Side-chain swaps in a minibinder against KMT5A

The target is the N-lysine methyltransferase KMT5A.

Target sequence: IISKELPPKEAQGKTQQNRKLTDFYPVRRSSRKSKAELQSEERKRIDELIESGKEEGMKIDLIDGKGRGVIATKQFSRGDFVVEYHGDLIEITDAKKREALYAQDPSTGCYMYYFQYLSKTYCVDATRETNRLGRLINHSKGGNCQTKLHDIDGVPHLILIASRDIAAGEELLYDYGDRSKASTEAHPWLKH

Starting binder sequence: MSEEERREKMEQLRKYARRILKGDPDLQQFHFGIAYSYYKILFPDREISDEELVELVKRLLRE

Predicted structure:
């Protein structure tokens, strides 16, 4: 069926060379990366972004009537990693101690993000001022980011994923009600 | 959720409602978001508008 001039034989000239040999045979995906390989590569990419601490494509700005917020400076596609909610990962008993300490300083804001992982309650405490941007992202029920729990070698990380396409200039926002959902989505590394 | 856990979450909601006024004004939206997150933990099937949550925060602060 396949001619020597075209990989498959055809009657209509070279503009119909869209007919490839693979069009005439069942094509297995064994010669391409498997679904598992693609997922592993994406996991590695996210792991590298988390470990490097790269927070590109966004900036701090002052937003009318809200105070400090984070603005996208590039486009994000739905599903893209945006940023980690970075801070000290601690357990609930230590988090309670820190809350008591912070209550003695009225200038201290609250940056404690609680979640459950492997049947324990943890907290990412981002109260200490750093240059990390995830801690500054504001709440909206109709946000453009969604939190997810991302495991690296048994250690949970709270990450923000674009829940829709985000244009440069948009404020980054997520629904703080996602805190309970993030705790129930742990163990992506156990999905096989 | 146990009664003890509910009491703890309610205490957190009251605490963060108070912090909306005491915290850094640039962080008021964070404190509002935290109060909202505890409300959703306590009342997961209830919807609450931003305006209704502001009124709740004001009531809690009068105590």

All structures and effects on binding described here are inferred by computation, and none has been measured.

The first mutant changes binder Arg19 to Lys, Asp26 to Asn and Glu47 to Asn, and on this prediction the swaps would make binding weaker. In the starting design, Arg19 on helix 1 grazes target Tyr102 and Cys110, loop residue Asp26 lies near target Leu62 and Lys66 through Arg68, and loop residue Glu47 has no lasting partner. The mutant cannot be placed reliably, and no single swap can be blamed. The starting design remains the current lead.

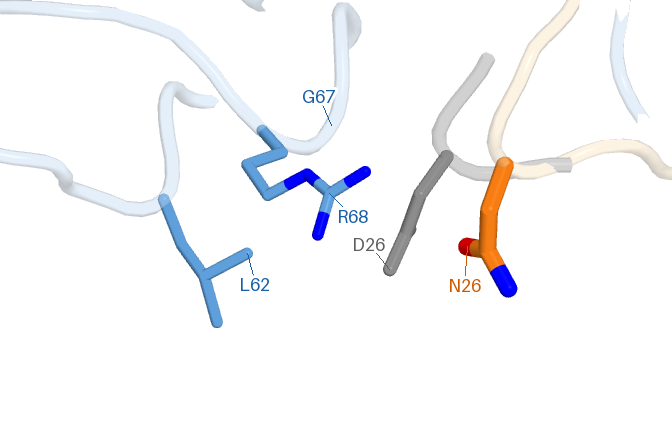
Asp26 to Asn is overlaid on the earlier pose, with the old side chain gray, the new one orange, and target Leu62, Gly67 and Arg68 blue. Only one of the repeated predictions is pictured each time, with dashes for its possible hydrogen bonds; the text goes by what most predictions agree on, which may be fewer bonds.

Swapping binder Tyr36 to Phe appears to impair predicted binding. The tyrosine, on helix 2, rests against target His139, Lys141 and Gly177, whereas the mutant has no well-defined position. Only the hydroxyl is removed, which suggests that this partly polar patch needs more than a bare ring.

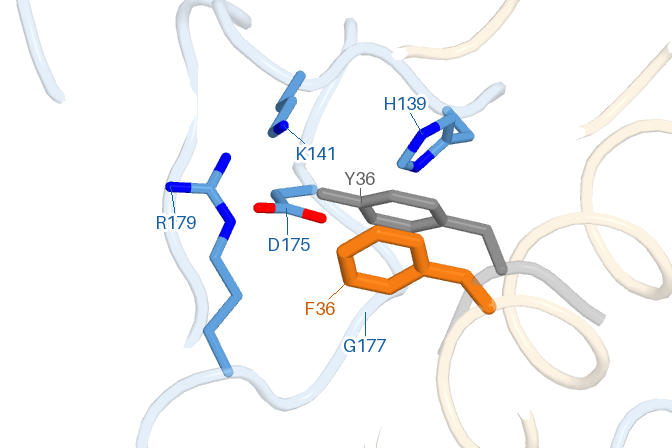
Tyr36 to Phe is shown with target His139, Lys141, Asp175, Gly177 and Arg179.

Owing to the swap of binder Ile48 to Glu, the modelled complex weakens. This loop isoleucine hydrogen-bonds through its backbone to target Lys141. Glutamate might seem a natural partner for lysine, but no dependable pose emerges, and a backbone contact alone does not explain why the side chain matters.

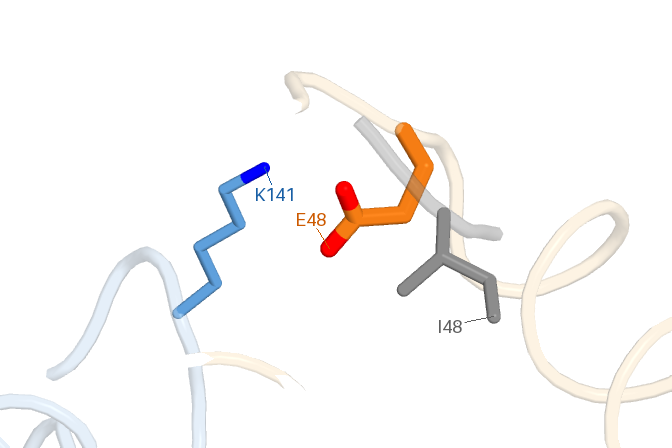
Ile48 to Glu is shown with target Lys141.

Changing binder Asp26 to Glu, Leu27 to Met and Gly33 to Ser would, on this prediction, make binding weaker. The original contacts are all light: Asp26 with the target stretch around Gly67, its loop neighbour Leu27 with target Arg68 and Tyr111, and Gly33 on helix 2 with target His139 and Tyr176. The mutant's placement is uncertain, and the swaps' effects cannot be separated.

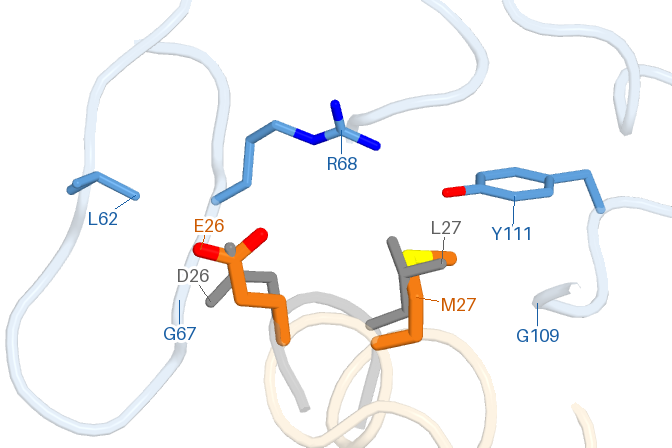
Asp26 to Glu and Leu27 to Met are overlaid on the earlier pose beside target Leu62, Gly67, Arg68, Gly109 and Tyr111.

Swapping binder Gln29 to Gly appears to improve predicted binding greatly. The glutamine, near the start of helix 2, leans on target Lys66 and Asn138, while glycine forms a backbone-to-backbone hydrogen bond with Lys66. Binder Gln28 gains the same kind of bond and packs against that lysine, and binder Phe32 settles onto target His139. Removing the side chain probably lets the main chains approach closely enough to pair. This mutant becomes the current lead.

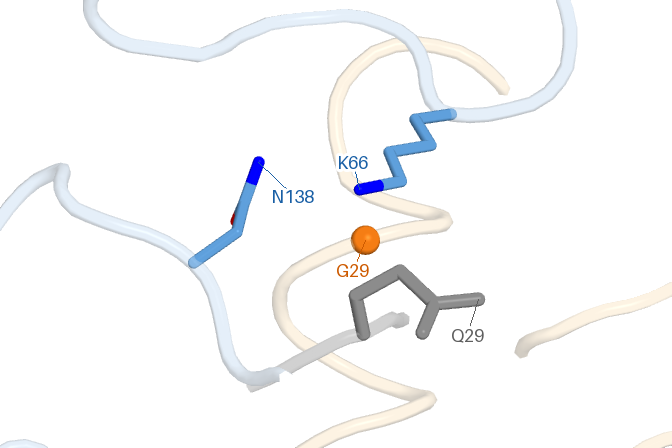
Gln29 to Gly is shown with target Lys66 and Asn138.

With binder Gly33 changed to Trp, the modelled complex weakens sharply. The glycine just meets target His139 and Tyr176, and the tryptophan mutant finds no convincing fit. Helix 2 likely runs too close to the target here to admit a large ring, so sparse contact need not mean spare room.

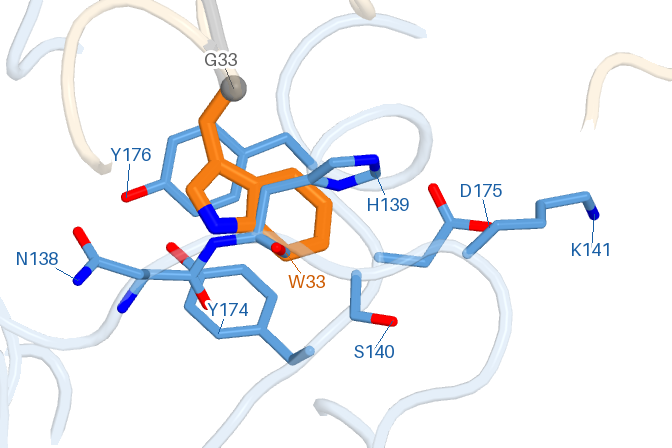
Gly33 to Trp is overlaid on the earlier pose among target Asn138 through Lys141 and Tyr174 through Tyr176.

On this prediction, swapping binder Asp50 to Glu would make binding weaker. Either residue, on helix 3, only skims target His139, Ser140 and Lys141. The charge is kept and the extra length reaches nothing new, so the contacts leave the loss unexplained.

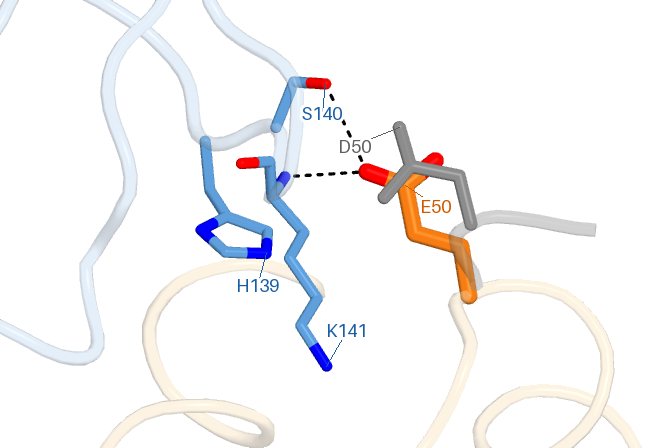
Asp50 to Glu is shown with target His139, Ser140 and Lys141.

Changing binder Leu27 to Phe appears to impair computed binding. Leucine brushes target Lys66 and Arg68, while the ring lies fully against Arg68. Binder Arg19 also gains packing with target Ser107, and binder Tyr36 a hydrogen bond to target Lys141. These additions do not account for the decline, and they show that a busier interface can fare worse.

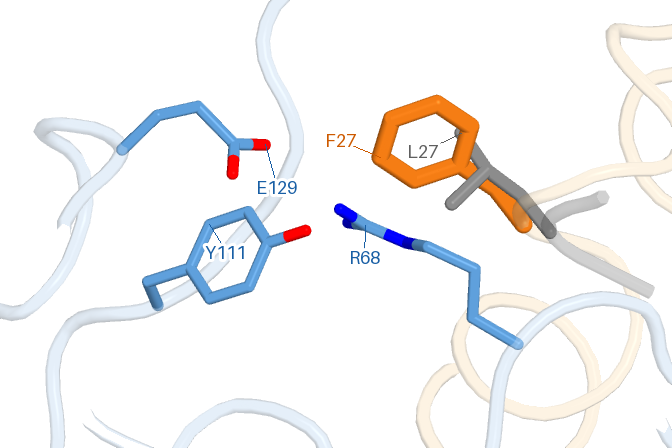
Leu27 to Phe is shown with target Arg68, Tyr111 and Glu129.

Owing to the swap of binder Glu47 to Tyr, the predicted complex becomes much weaker. In the current lead, this glutamate forms a salt bridge with target Lys141. Tyrosine has no negative charge to offer the lysine, and the mutant has no settled pose, suggesting that the charge pair helps anchor the binder's loop.

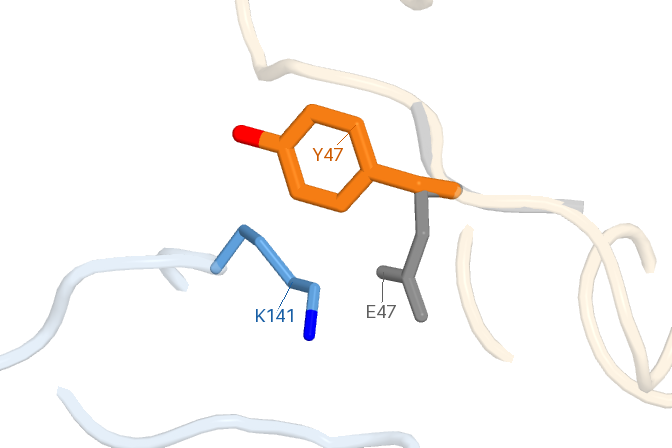
Glu47 to Tyr is overlaid on the earlier pose beside target Lys141.

As modelled, changing binder Tyr36 to Asn would make binding far weaker. The tyrosine now lies against target His139, Lys141, Tyr176 and Gly177, and with asparagine the binder cannot be positioned reliably. Phenylalanine keeps the ring and asparagine offers polarity, yet both lose ground, so the site probably needs the ring and its hydroxyl together.

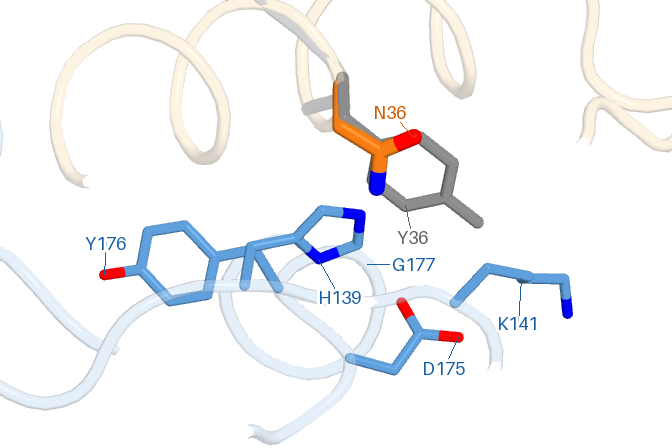
Tyr36 to Asn is overlaid on the earlier pose beside target His139, Lys141, Asp175, Tyr176 and Gly177.

Swapping binder Lys15 to Arg appears to improve predicted binding. The lysine, on helix 1, grazes target Pro106, and the arginine holds no consistent contact. Arginine keeps the positive charge and offers more hydrogen-bond donors, but these contacts do not explain the gain. The mutant, which retains Gly29, becomes the current lead.

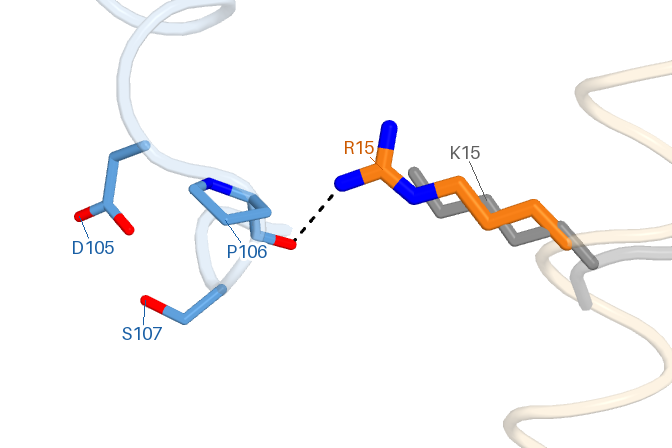
Lys15 to Arg is shown with target Asp105, Pro106 and Ser107.

With binder Gln28 changed to Tyr, the modelled complex stays about as strong as before. Both residues, at the start of helix 2, pack against target Lys66 and share a main-chain hydrogen bond with it. That bond needs no particular side chain, which may explain the tolerance. The current lead keeps Gln28.

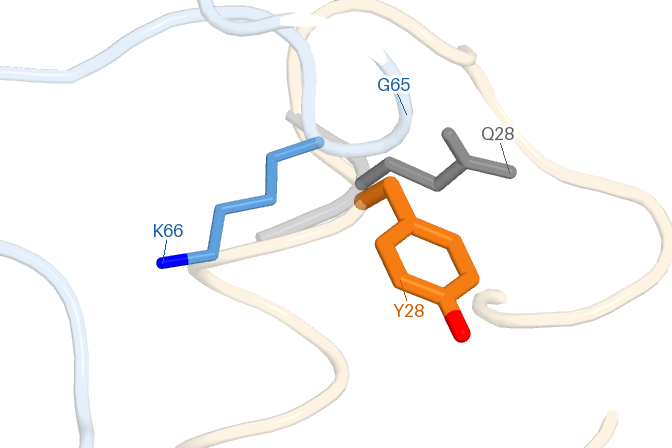
Gln28 to Tyr is shown with target Gly65 and Lys66.

On this prediction, swapping binder Ile34 to Gln would make binding weaker. Isoleucine, on helix 2, nestles against target Cys110 and Tyr176. Glutamine trades that packing for a hydrogen bond to the Cys110 backbone, and binder Phe30 also loses its packing with Cys110. The polar bond apparently fails to repay the lost hydrophobic contact.

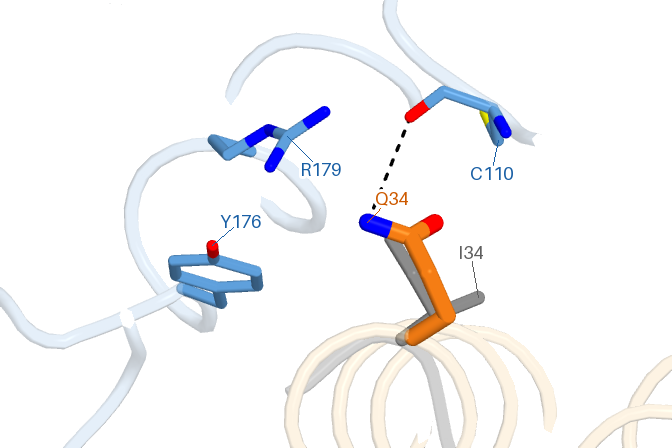
Ile34 to Gln is shown with target Cys110, Tyr176 and Arg179.

Changing binder Phe32 to Gln appears to have little effect on predicted binding. The ring, on helix 2, rests on target His139, whereas glutamine has no regular partner. Elsewhere, binder Met1 gains a main-chain hydrogen bond with target Trp189. Either the ring contributes little or the new bond offsets its loss. The current lead keeps Phe32.

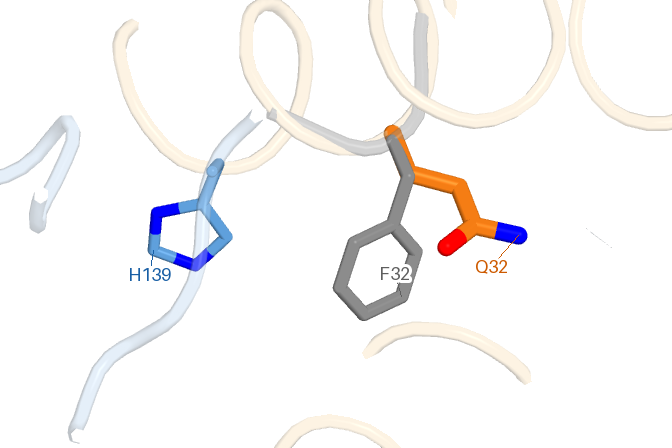
Phe32 to Gln is shown with target His139.

Owing to the combined swaps of binder His31 to Asn, Ile34 to Met and Glu47 to Asp, the modelled complex strengthens greatly. Position 31, on helix 2, has no stable target contact before or after. Met34 keeps target Tyr176 and exchanges Cys110 for Arg179, and Asp47 preserves the salt bridge to target Lys141. Binder Arg15 now hydrogen-bonds to the backbones of target Asp105 and Thr108, and binder Tyr36 gains packing with Lys141, while binder Phe30 loses its packing with Cys110. Flexible, nonpolar methionine may suit the Tyr176 ring and the aliphatic stem of Arg179, but none of these swaps is tested alone, so the credit stays with the set. All three enter the current lead.

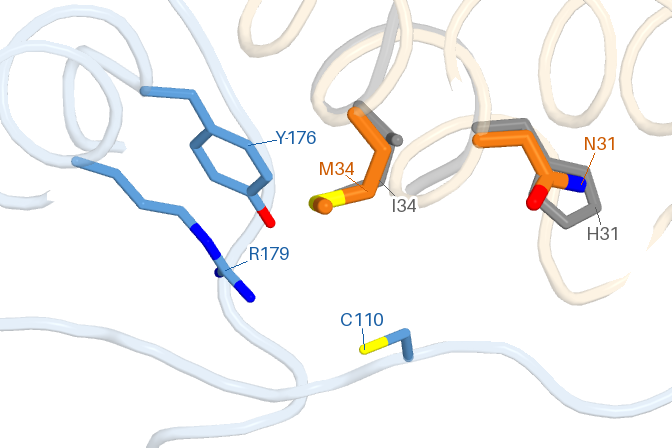
Ile34 to Met and His31 to Asn are shown with target Cys110, Tyr176 and Arg179.

As computed, changing binder Phe30 to Trp would make binding far weaker. Both residues, on helix 2, lie against target Tyr111 and hydrogen-bond through their backbone to target Asn138. Tryptophan also reaches target Tyr176, but the binder shifts, and its Arg15 and Arg19 lose their bonds to the backbones of target Asp105 and Pro106, respectively. The larger ring seems to gain local contact at the expense of helix 1.

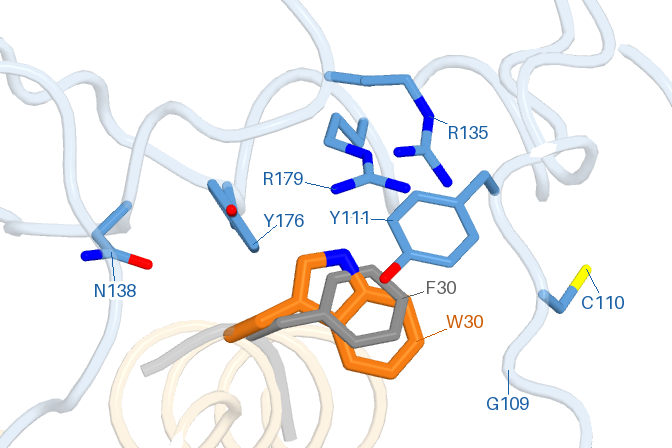
Phe30 to Trp is shown with target Gly109, Cys110, Tyr111, Arg135, Asn138, Tyr176 and Arg179.

Swapping binder Pro25 to Ala appears to impair predicted binding. Both loop residues make only glancing contact with target Lys66 and Gly67, and binder Tyr36 gains packing with target Gly177. The contacts give no reason for the loss, though proline's rigidity may help shape the loop leading into helix 2.

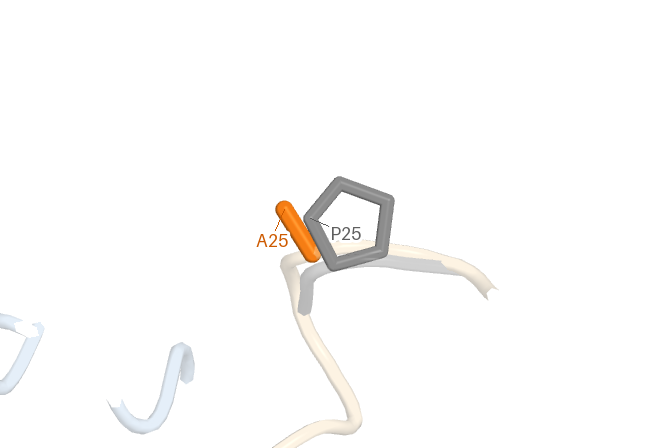
Pro25 to Ala is shown with no target residue close enough to be drawn.

With binder Gly33 changed to Lys, the modelled complex weakens severely. Glycine still sits lightly against target His139 and Tyr176, and the mutant has no trustworthy placement. Like tryptophan, and serine in combination with other swaps, lysine is unfavorable here, which points to a lack of space.

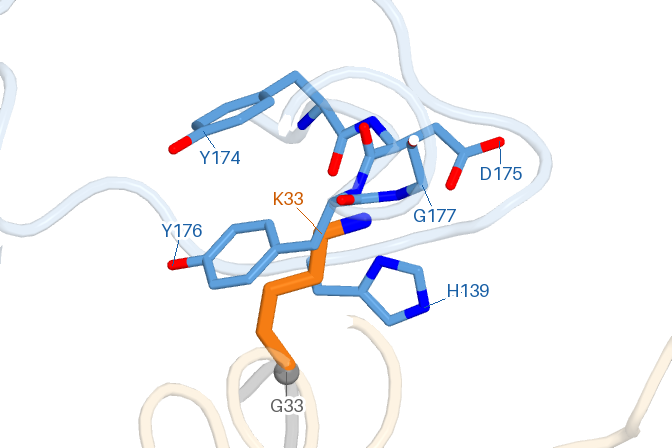
Gly33 to Lys is overlaid on the earlier pose beside target His139 and Tyr174 through Gly177.

The best design overall is the current lead, carrying Lys15 to Arg, Gln29 to Gly, His31 to Asn, Ile34 to Met and Glu47 to Asp. It is predicted to bind far better than the starting design, and its interface is modelled with confidence.

Final binder sequence: MSEEERREKMEQLRRYARRILKGDPDLQGFNFGMAYSYYKILFPDRDISDEELVELVKRLLRE

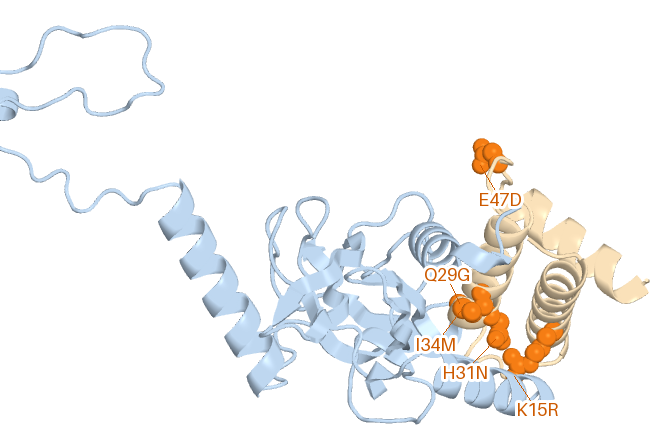
The whole final complex is shown with the target pale blue, the binder pale orange, and the side chains that differ from the start as orange spheres.

For this target, the predictions favor a binder whose helix 2 lies close to the surface, with glycine at positions 29 and 33. Main-chain hydrogen bonds join binder Gln28 and Gly29 to target Lys66, and binder Asp26 to target Arg68. Along the helix, the favored side chains are phenylalanine at 30 against target Tyr111, a nonpolar residue such as methionine at 34 against target Tyr176 and Arg179, and tyrosine at 36 against target His139, Lys141 and Tyr176. Binder Ser37 and Ile41 meet target Ser180, although no swap tests them.

On either side of that helix, the predictions favor polar anchors. An acidic residue at binder position 47 pairs with target Lys141, supported by the backbone of binder Ile48. Arginine is preferred to lysine at binder position 15, and with Tyr16 and Arg19 it hydrogen-bonds to the target backbone between Tyr102 and Cys110. Binder positions 28 and 32 each tolerate the swap tried. The predictions argue against adding a side chain at 33, enlarging the ring at 30, placing a polar amide at 34, giving up the ring or hydroxyl at 36, or removing the charge at 47, and they favor Pro25, Leu27, Ile48 and Asp50 over the replacements tried.